The target is a bacterial 5-carboxymethyl-2-hydroxymuconate Delta-isomerase. Its binding site is made mostly of loops and helices, and mixes leucines and prolines with polar and charged side chains.

Target sequence: MPHLILECSDNVASAVDFNPLFKTLHQLLADKLPTQITSCKSRIAVYDKYFIGNDFDNGSFVHLTIKILPGRTNELKSKLAQQILDILSAIICRCNFSKTAMSVEILDLSSQYFKK

Starting 90-residue minibinder: DEFRDEFMDRVAALYNRLYNELKKNYPFGEDFDDDMERLFGAFEQRLVRFFERYERRFGSAEDIFRFFLRSPELRDLLRRMAEIYEKYVQ

This is the structural model for those sequences.
Amino acid sequence: MPHLILECSDNVASAVDFNPLFKTLHQLLADKLPTQITSCKSRIAVYDKYFIGNDFDNGSFVHLTIKILPGRTNELKSKLAQQILDILSAIICRCNFSKTAMSVEILDLSSQYFKK
Amino acid sequence: DEFRDEFMDRVAALYNRLYNELKKNYPFGEDFDDDMERLFGAFEQRLVRFFERYERRFGSAEDIFRFFLRSPELRDLLRRMAEIYEKYVQ
Repeated sequence: MPHLILECSDNVASAVDFNPLFKTLHQLLADKLPTQITSCKSRIAVYDKYFIGNDFDNGSFVHLTIKILPGRTNELKSKLAQQILDILSAIICRCNFSKTAMSVEILDLSSQYFKK
Repeated sequence: DEFRDEFMDRVAALYNRLYNELKKNYPFGEDFDDDMERLFGAFEQRLVRFFERYERRFGSAEDIFRFFLRSPELRDLLRRMAEIYEKYVQ
């Protein structure tokens, strides 16, 4: 049931294919929560208007939010977030965006989470 | 702690294997998947306490995991999985 929401600047979106990232992350979550690959849903929001720090260089950013069912330990969430950040960083650096601001956050879904 | 992580990974892999076996028997929907994920999440703290109780008795995560396979903790987890299964297949 994890939802993965990747937000990035359009310069990153133009240069990076995120499908390999999502495939790797869906498998990681399936192994570690555990969960089903078929329950994982990922999407990208691309921003063509943004402002980073002092905006000296029109920089770039990637922020990944992962929402999971509540009730998991902080230890699990912290280890997953760090591992996911490492995977994200490796992919972004391979595409010559090593100076991109990168962040990962794991949040709990609401207890009022429903689906069909 | 890599020792704890390896134990938890082995239990998660067992849970996934059992879960997938249940899905072979009935065309469950995503509500079943959610209930199974909630069950494991609720069980995580018991697994951590089990590991902490026995980590000094065994030299490897594999040995702790083999001991877990005979434990009341696993029997309770299996019983709860069966309860979820019965909820959907009636």

The binder's first two helices face target residues A30 to K41 and L69 to K79, along with target M1 and K115. Below, residues belong to the binder unless labelled as the target's. All structures and binding effects here are computed, not measured. Each mutant is built on the incumbent, the best design up to that point.

## Mutant 1: G41H

G41, in helix 2, only grazes target G71 and R72. Following G41H, the complex shows severely impaired predicted binding, and the mutation is dropped. No reliable pose emerges, possibly because an imidazole ring cannot fit so close to the target loop.

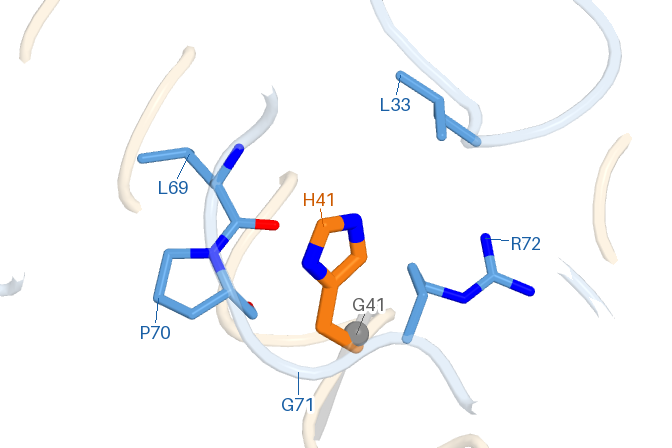
G41H near target L69, P70, G71 and R72, with the old side chain gray, the new one orange and target residues blue. These views use one predicted model apiece and draw its polar contacts as dashes; only those that persist from model to model count as bonds in the text.

## Mutant 2: E37F

E37, in helix 2, hydrogen-bonds to target T35 and the target M1 backbone, and lies against target T35 and L69. With E37F, the binder is predicted to be far looser than the incumbent, so glutamate stays. The mutant cannot be placed with confidence. Phenylalanine makes neither hydrogen bond and may also be too bulky.

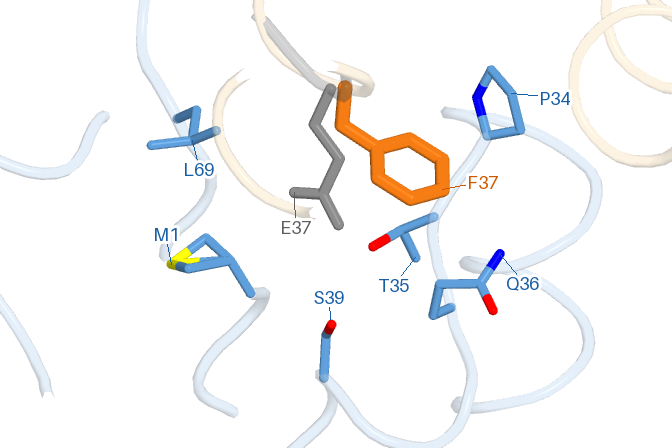
E37F, laid onto the earlier design's pose, near target M1, T35, S39 and L69.

## Mutant 3: E44R

E44, in helix 2, forms a salt bridge with target R72, hydrogen-bonds to target T73 and touches target L76. The modelled effect of E44R is greatly reduced engagement, and it is discarded. Its pose is uncertain, but repulsion between the new arginine and target R72 is a plausible cause.

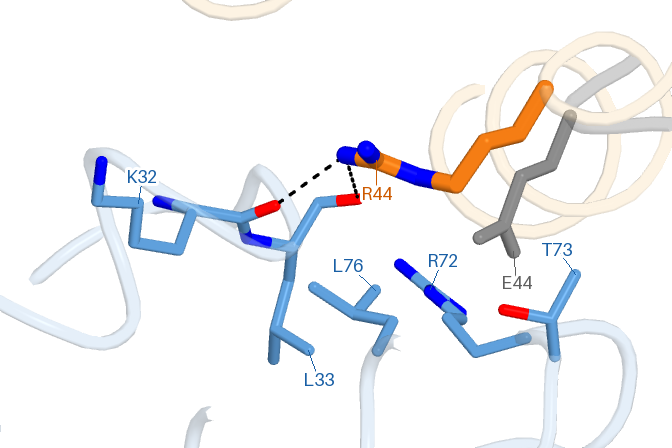
E44R near target R72, T73 and L76.

## Mutant 4: N16L and E44Y

N16, in helix 1, hydrogen-bonds to the target A30 backbone and touches target P34, while E44 makes its polar contacts with target R72 and T73. Introduced together, N16L and E44Y are a predicted improvement, and both are carried forward.

L16 rests on target P34, and Y44 lies across target R72, T73 and L76. E37 gains a hydrogen bond to target S39 and takes over D34's salt bridge with target K115. Added nonpolar packing may outweigh the lost polar bonds, though neither mutation can be credited alone.

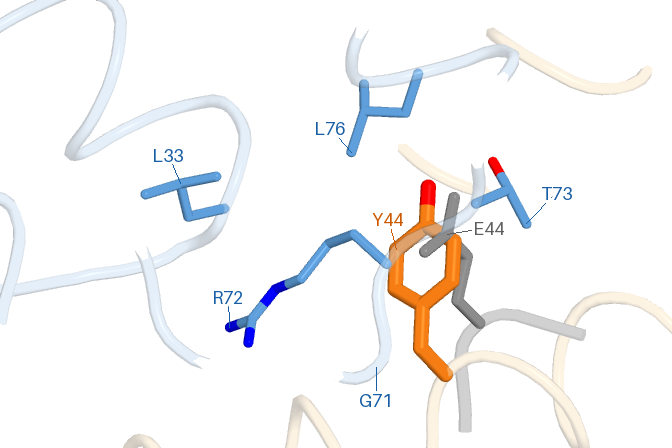
E44Y near target G71, R72, T73 and L76.

## Mutant 5: R38A

R38, in helix 2, leans on target L69 and hydrogen-bonds to the backbone of target S111 and Y113. Judged against the incumbent, R38A confers diminished predicted binding and is not kept. Alanine scarcely reaches target L69 and loses the hydrogen bonds, suggesting that arginine's reach is useful here.

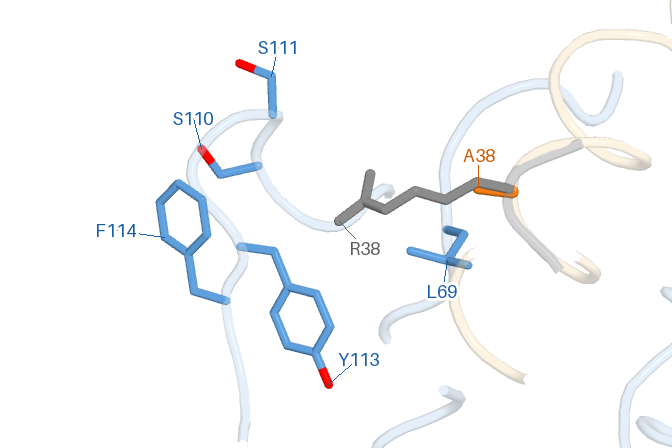
R38A near target L69, S111 and Y113.

## Mutant 6: D1Y, Y19V and F40L

The N-terminal D1 brushes target E75 and K79, Y19 in helix 1 rests on target Q36, and F40 in helix 2 covers target L33 and P34. Following D1Y, Y19V and F40L, computed binding is impaired, and the incumbent stands.

Y1 finds no lasting contact, V19 hardly reaches target Q36, and L40 keeps only target P34. E37 also loses its hydrogen bonds to target M1 and S39, while gaining one to target Q36. Reduced packing may contribute, but the effects cannot be separated.

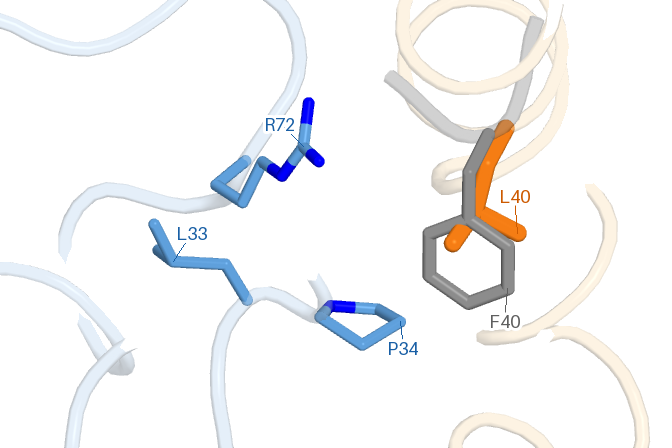
F40L near target L33, P34 and R72.

## Mutant 7: F40Y

F40 sits on the nonpolar patch formed by target L33 and P34. F40Y yields a binder predicted to be tighter, which becomes the incumbent. Y40 covers the same residues, so the ring still suits the patch. No new hydrogen bond to the target appears, and the contacts do not explain the gain.

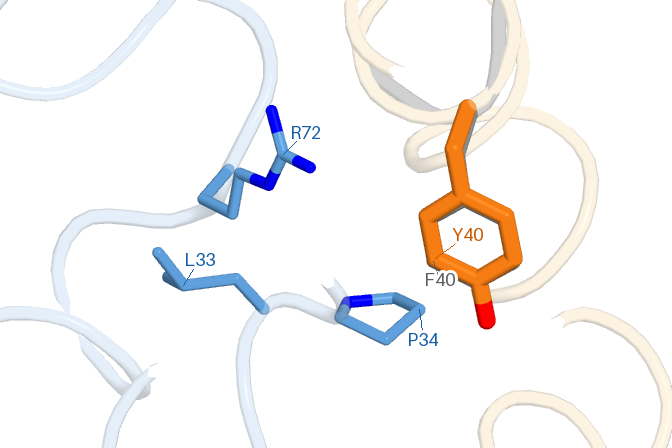
F40Y near target L33, P34 and R72.

## Mutant 8: K23E, E30D and Y40H

K23, in helix 1, grazes target Q36. E30, in helix 2, pairs with target K41 and touches target K115 and K116, and Y40 covers target L33 and P34. With K23E, E30D and Y40H, predicted engagement falls sharply, and none is retained.

E23 has no stable contact, and the shorter D30 loses the salt bridge. H40 trades packing on target L33 for a hydrogen bond to its backbone. Either the lost charge pair or the more polar ring could be costly.

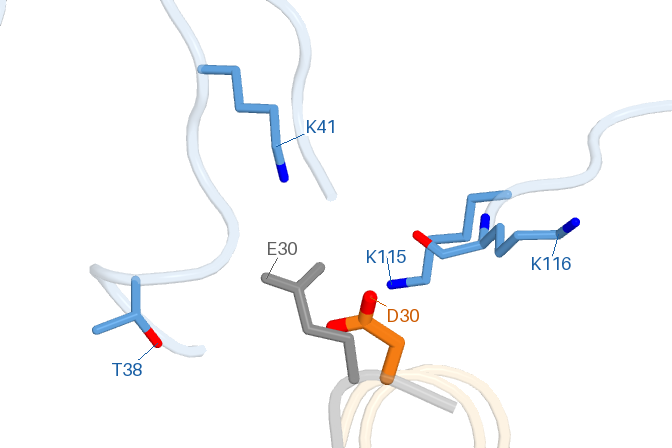
E30D near target K41, K115 and K116.

## Mutant 9: A12E, R38K and Y44W

A12, in helix 1, touches target P34. R38 contacts target L69, S111 and Y113, and Y44 spans target G71, R72, T73 and L76. Introduced into this binder, A12E, R38K and Y44W are a large predicted setback and are dropped. Without a dependable pose the cause is unclear. Candidates include a charge beside the proline, lost arginine hydrogen bonds and an oversized indole.

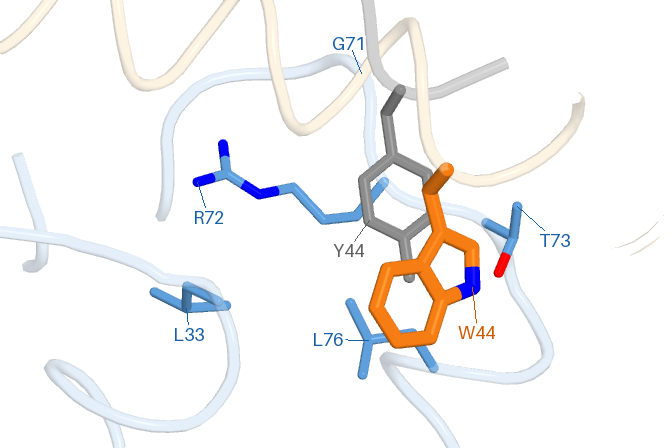
Y44W near target G71, R72, T73 and L76.

## Mutant 10: D34E and G41A

D34, in helix 2, touches target K115, and G41 skims target P70, G71 and R72. Judged against the incumbent, D34E and G41A confer about the same predicted binding and are not adopted.

E34 reaches target M1 as well as K115, and A41 meets target R72, while E37 loses its salt bridge with target K115. A methyl group seems to fit at position 41, although opposing effects could be cancelling.

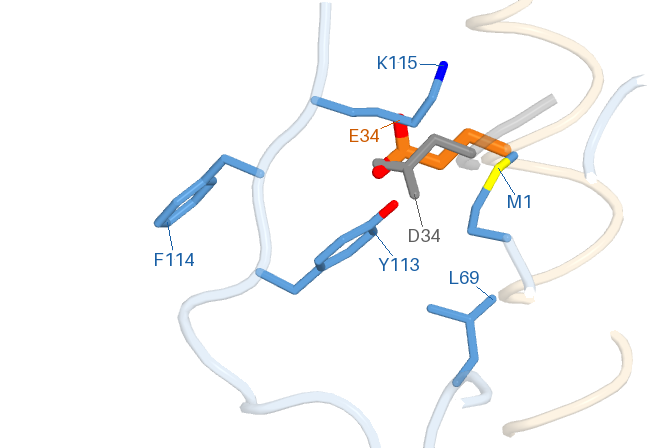
D34E near target M1, Y113 and K115.

## Mutant 11: Y19Q, N25R and D34E

Y19 rests on target Q36, N25 in helix 1 has no regular target partner, and D34 touches target K115. Following Y19Q, N25R and D34E, the complex shows improved predicted binding, and all three enter the incumbent.

Q19 only brushes target Q36, and R25 makes no lasting contact. E34 touches target M1, and both E34 and D31 form salt bridges with target K115 in place of E37. The longer acid may pair better with that lysine, but D34E also appears in the neutral mutant 10, so its companions may matter.

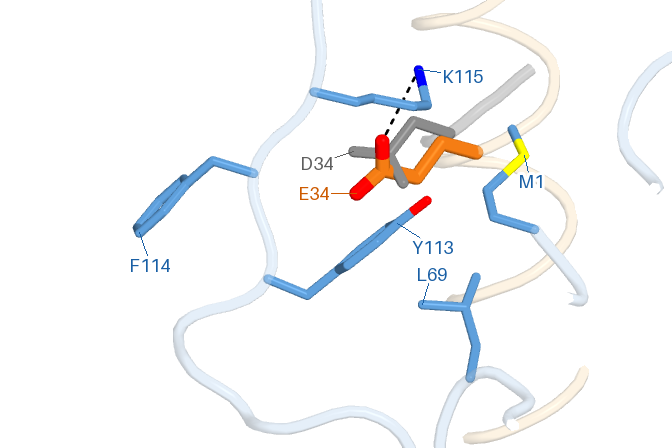
D34E near target M1, L69 and K115.

## Mutant 12: D5W, E37Q and R38F

D5, in helix 1, forms a salt bridge with target K79. E37 hydrogen-bonds to target M1 and T35 and, through its own backbone, to target R72. R38 touches target L69. With D5W, E37Q and R38F, the binder is expected to be looser, and the incumbent is kept.

W5 lies against target E75, L76 and K79, Q37 hydrogen-bonds to target T35 and S39, and F38 stays on target L69. The new packing may not repay the lost salt bridge and the lost bonds to target M1 and R72.

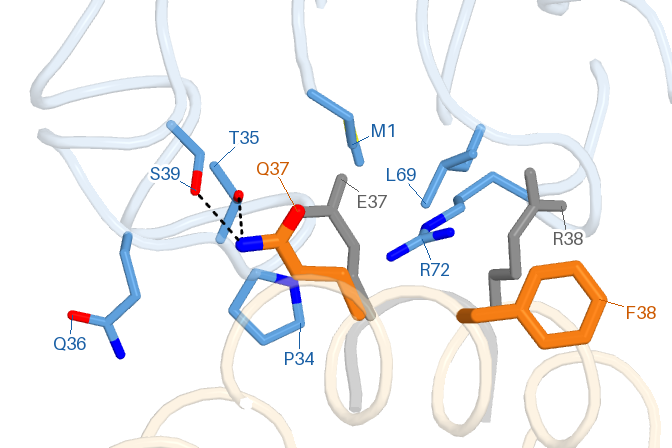
E37Q and R38F near target M1, T35, S39, L69 and R72.

## Mutant 13: E86R

E86, in helix 4, has no persistent contact with the target. Modelled engagement with E86R is comparable to the incumbent's, and the mutation is not taken up. R86 is also away from the interface, which probably explains why reversing the charge matters little.

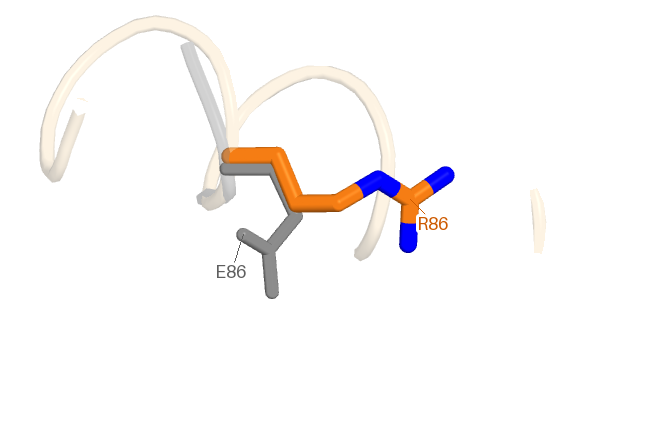
E86R, with no target residue close enough to draw.

## Mutant 14: G41L and Q45D

G41 skims target P70 to R72, and Q45, a turn further along helix 2, grazes target T73. Introduced together, G41L and Q45D are a major setback for predicted binding, and both are discarded.

L41 presses on target L69, G71 and R72, and D45 has no stable partner. Y40 loses target L33 and Y44 loses target R72, suggesting that leucine wedges the neighbouring rings away from the surface.

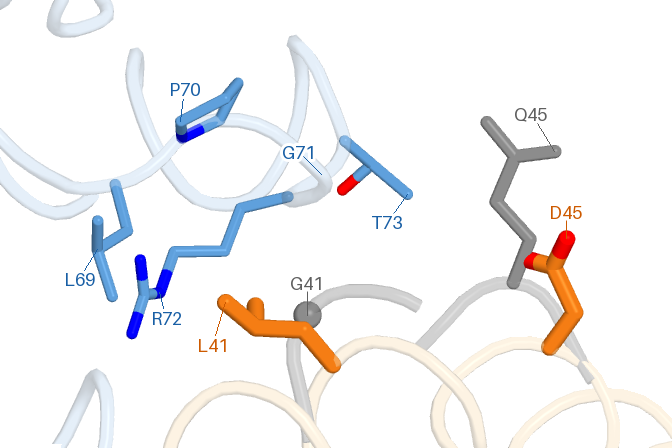
G41L and Q45D near target L69, G71, R72 and T73.

## Mutant 15: A12M, K23R and E30D

A12 touches target P34, K23 brushes target Q36, and the E30 backbone hydrogen-bonds to target K115. Judged against the incumbent, A12M, K23R and E30D confer greatly diminished predicted binding and are dropped. No trustworthy pose results. Methionine may crowd the proline, but E30D also occurs in mutant 8 and could share the blame.

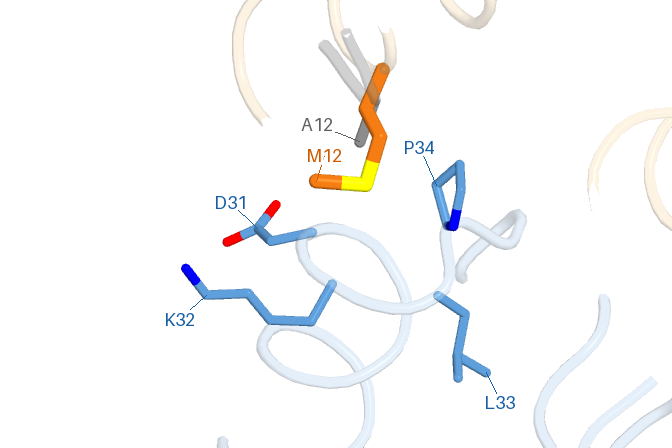
A12M near target K32, L33 and P34.

## Mutant 16: E34T

E34 lies against target M1 and forms a salt bridge with target K115. Following E34T, computed binding is impaired, so glutamate stays. T34 touches target M1, Y113 and K115, but the salt bridges from positions 31 and 34 vanish, and Y40 loses target L33. This single change suggests that a long acid offers more here than contact alone.

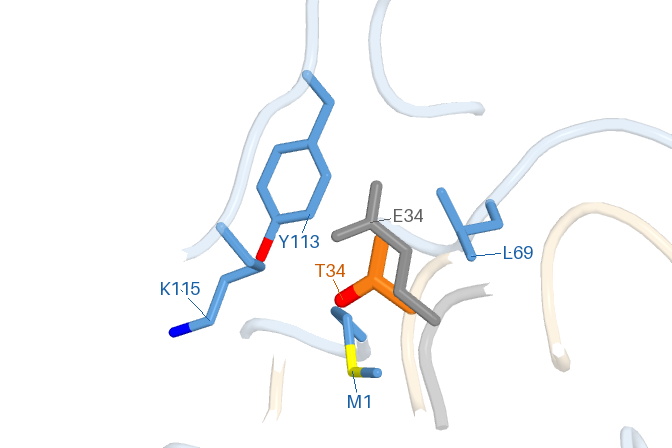
E34T near target M1, Y113 and K115.

## Mutant 17: R38Y, Y40V and G41Q

R38 touches target L69, Y40 covers target L33 and P34, and G41 skims target P70 to R72. With R38Y, Y40V and G41Q, the binder is predicted to be far looser, and the incumbent stands.

Y38 contacts target M1 and L69, V40 keeps only target P34, and Q41 hydrogen-bonds to the target P70 backbone. N20 and D33 lose target Q36, and D31 loses its salt bridge. Bulk at position 41 and the missing ring at 40 may together unsettle the interface.

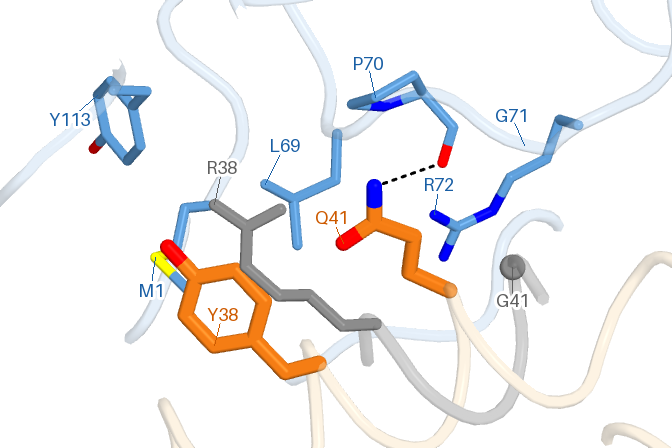
R38Y and G41Q near target M1, L69, P70 and R72.

## The final design and what the target wants

The best design is mutant 11, which carries N16L, Y19Q, N25R, D34E, F40Y and E44Y. It has a confidently modelled interface and is predicted to bind far better than the start.

Final sequence: DEFRDEFMDRVAALYLRLQNELKKRYPFGEDFDEDMERLYGAFYQRLVRFFERYERRFGSAEDIFRFFLRSPELRDLLRRMAEIYEKYVQ

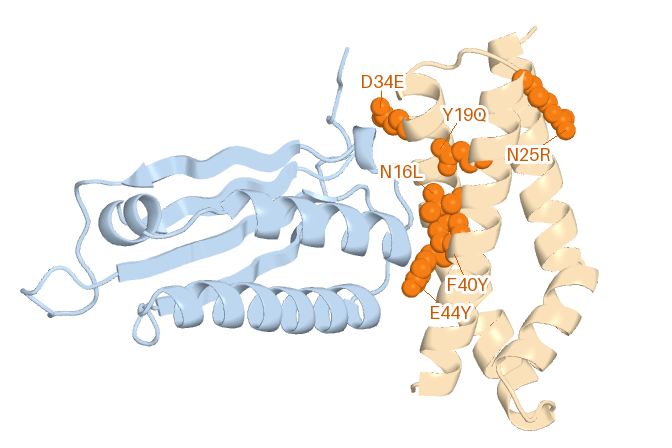
The final complex, with the target pale blue, the binder pale orange and side chains that differ from the start as orange spheres.

The predictions favor an interface carried mainly by helix 2. They favor tyrosine at position 40, over target L33 and P34, and tyrosine at 44, across target R72, T73 and L76, though the latter's gain is shared with L16. They also favor glutamate at 37 for hydrogen bonds to target M1 and T35, glutamate at 34 pairing with target K115 alongside D31, and arginine at 38 against target L69. On helix 1, A12 and L16 meet target P34, N20 bonds to target Q36, and R4, D5 and D9 pair with target E75, K79 and K32 respectively.

Position 41 appears to need glycine or at most alanine. The predictions argue against phenylalanine at 37, arginine at 44, alanine at 38 and threonine at 34. Less certainly, because the evidence comes from combined mutations, they also disfavor larger residues at 12, smaller ones at 40, aspartate at 30 and tryptophan at 44.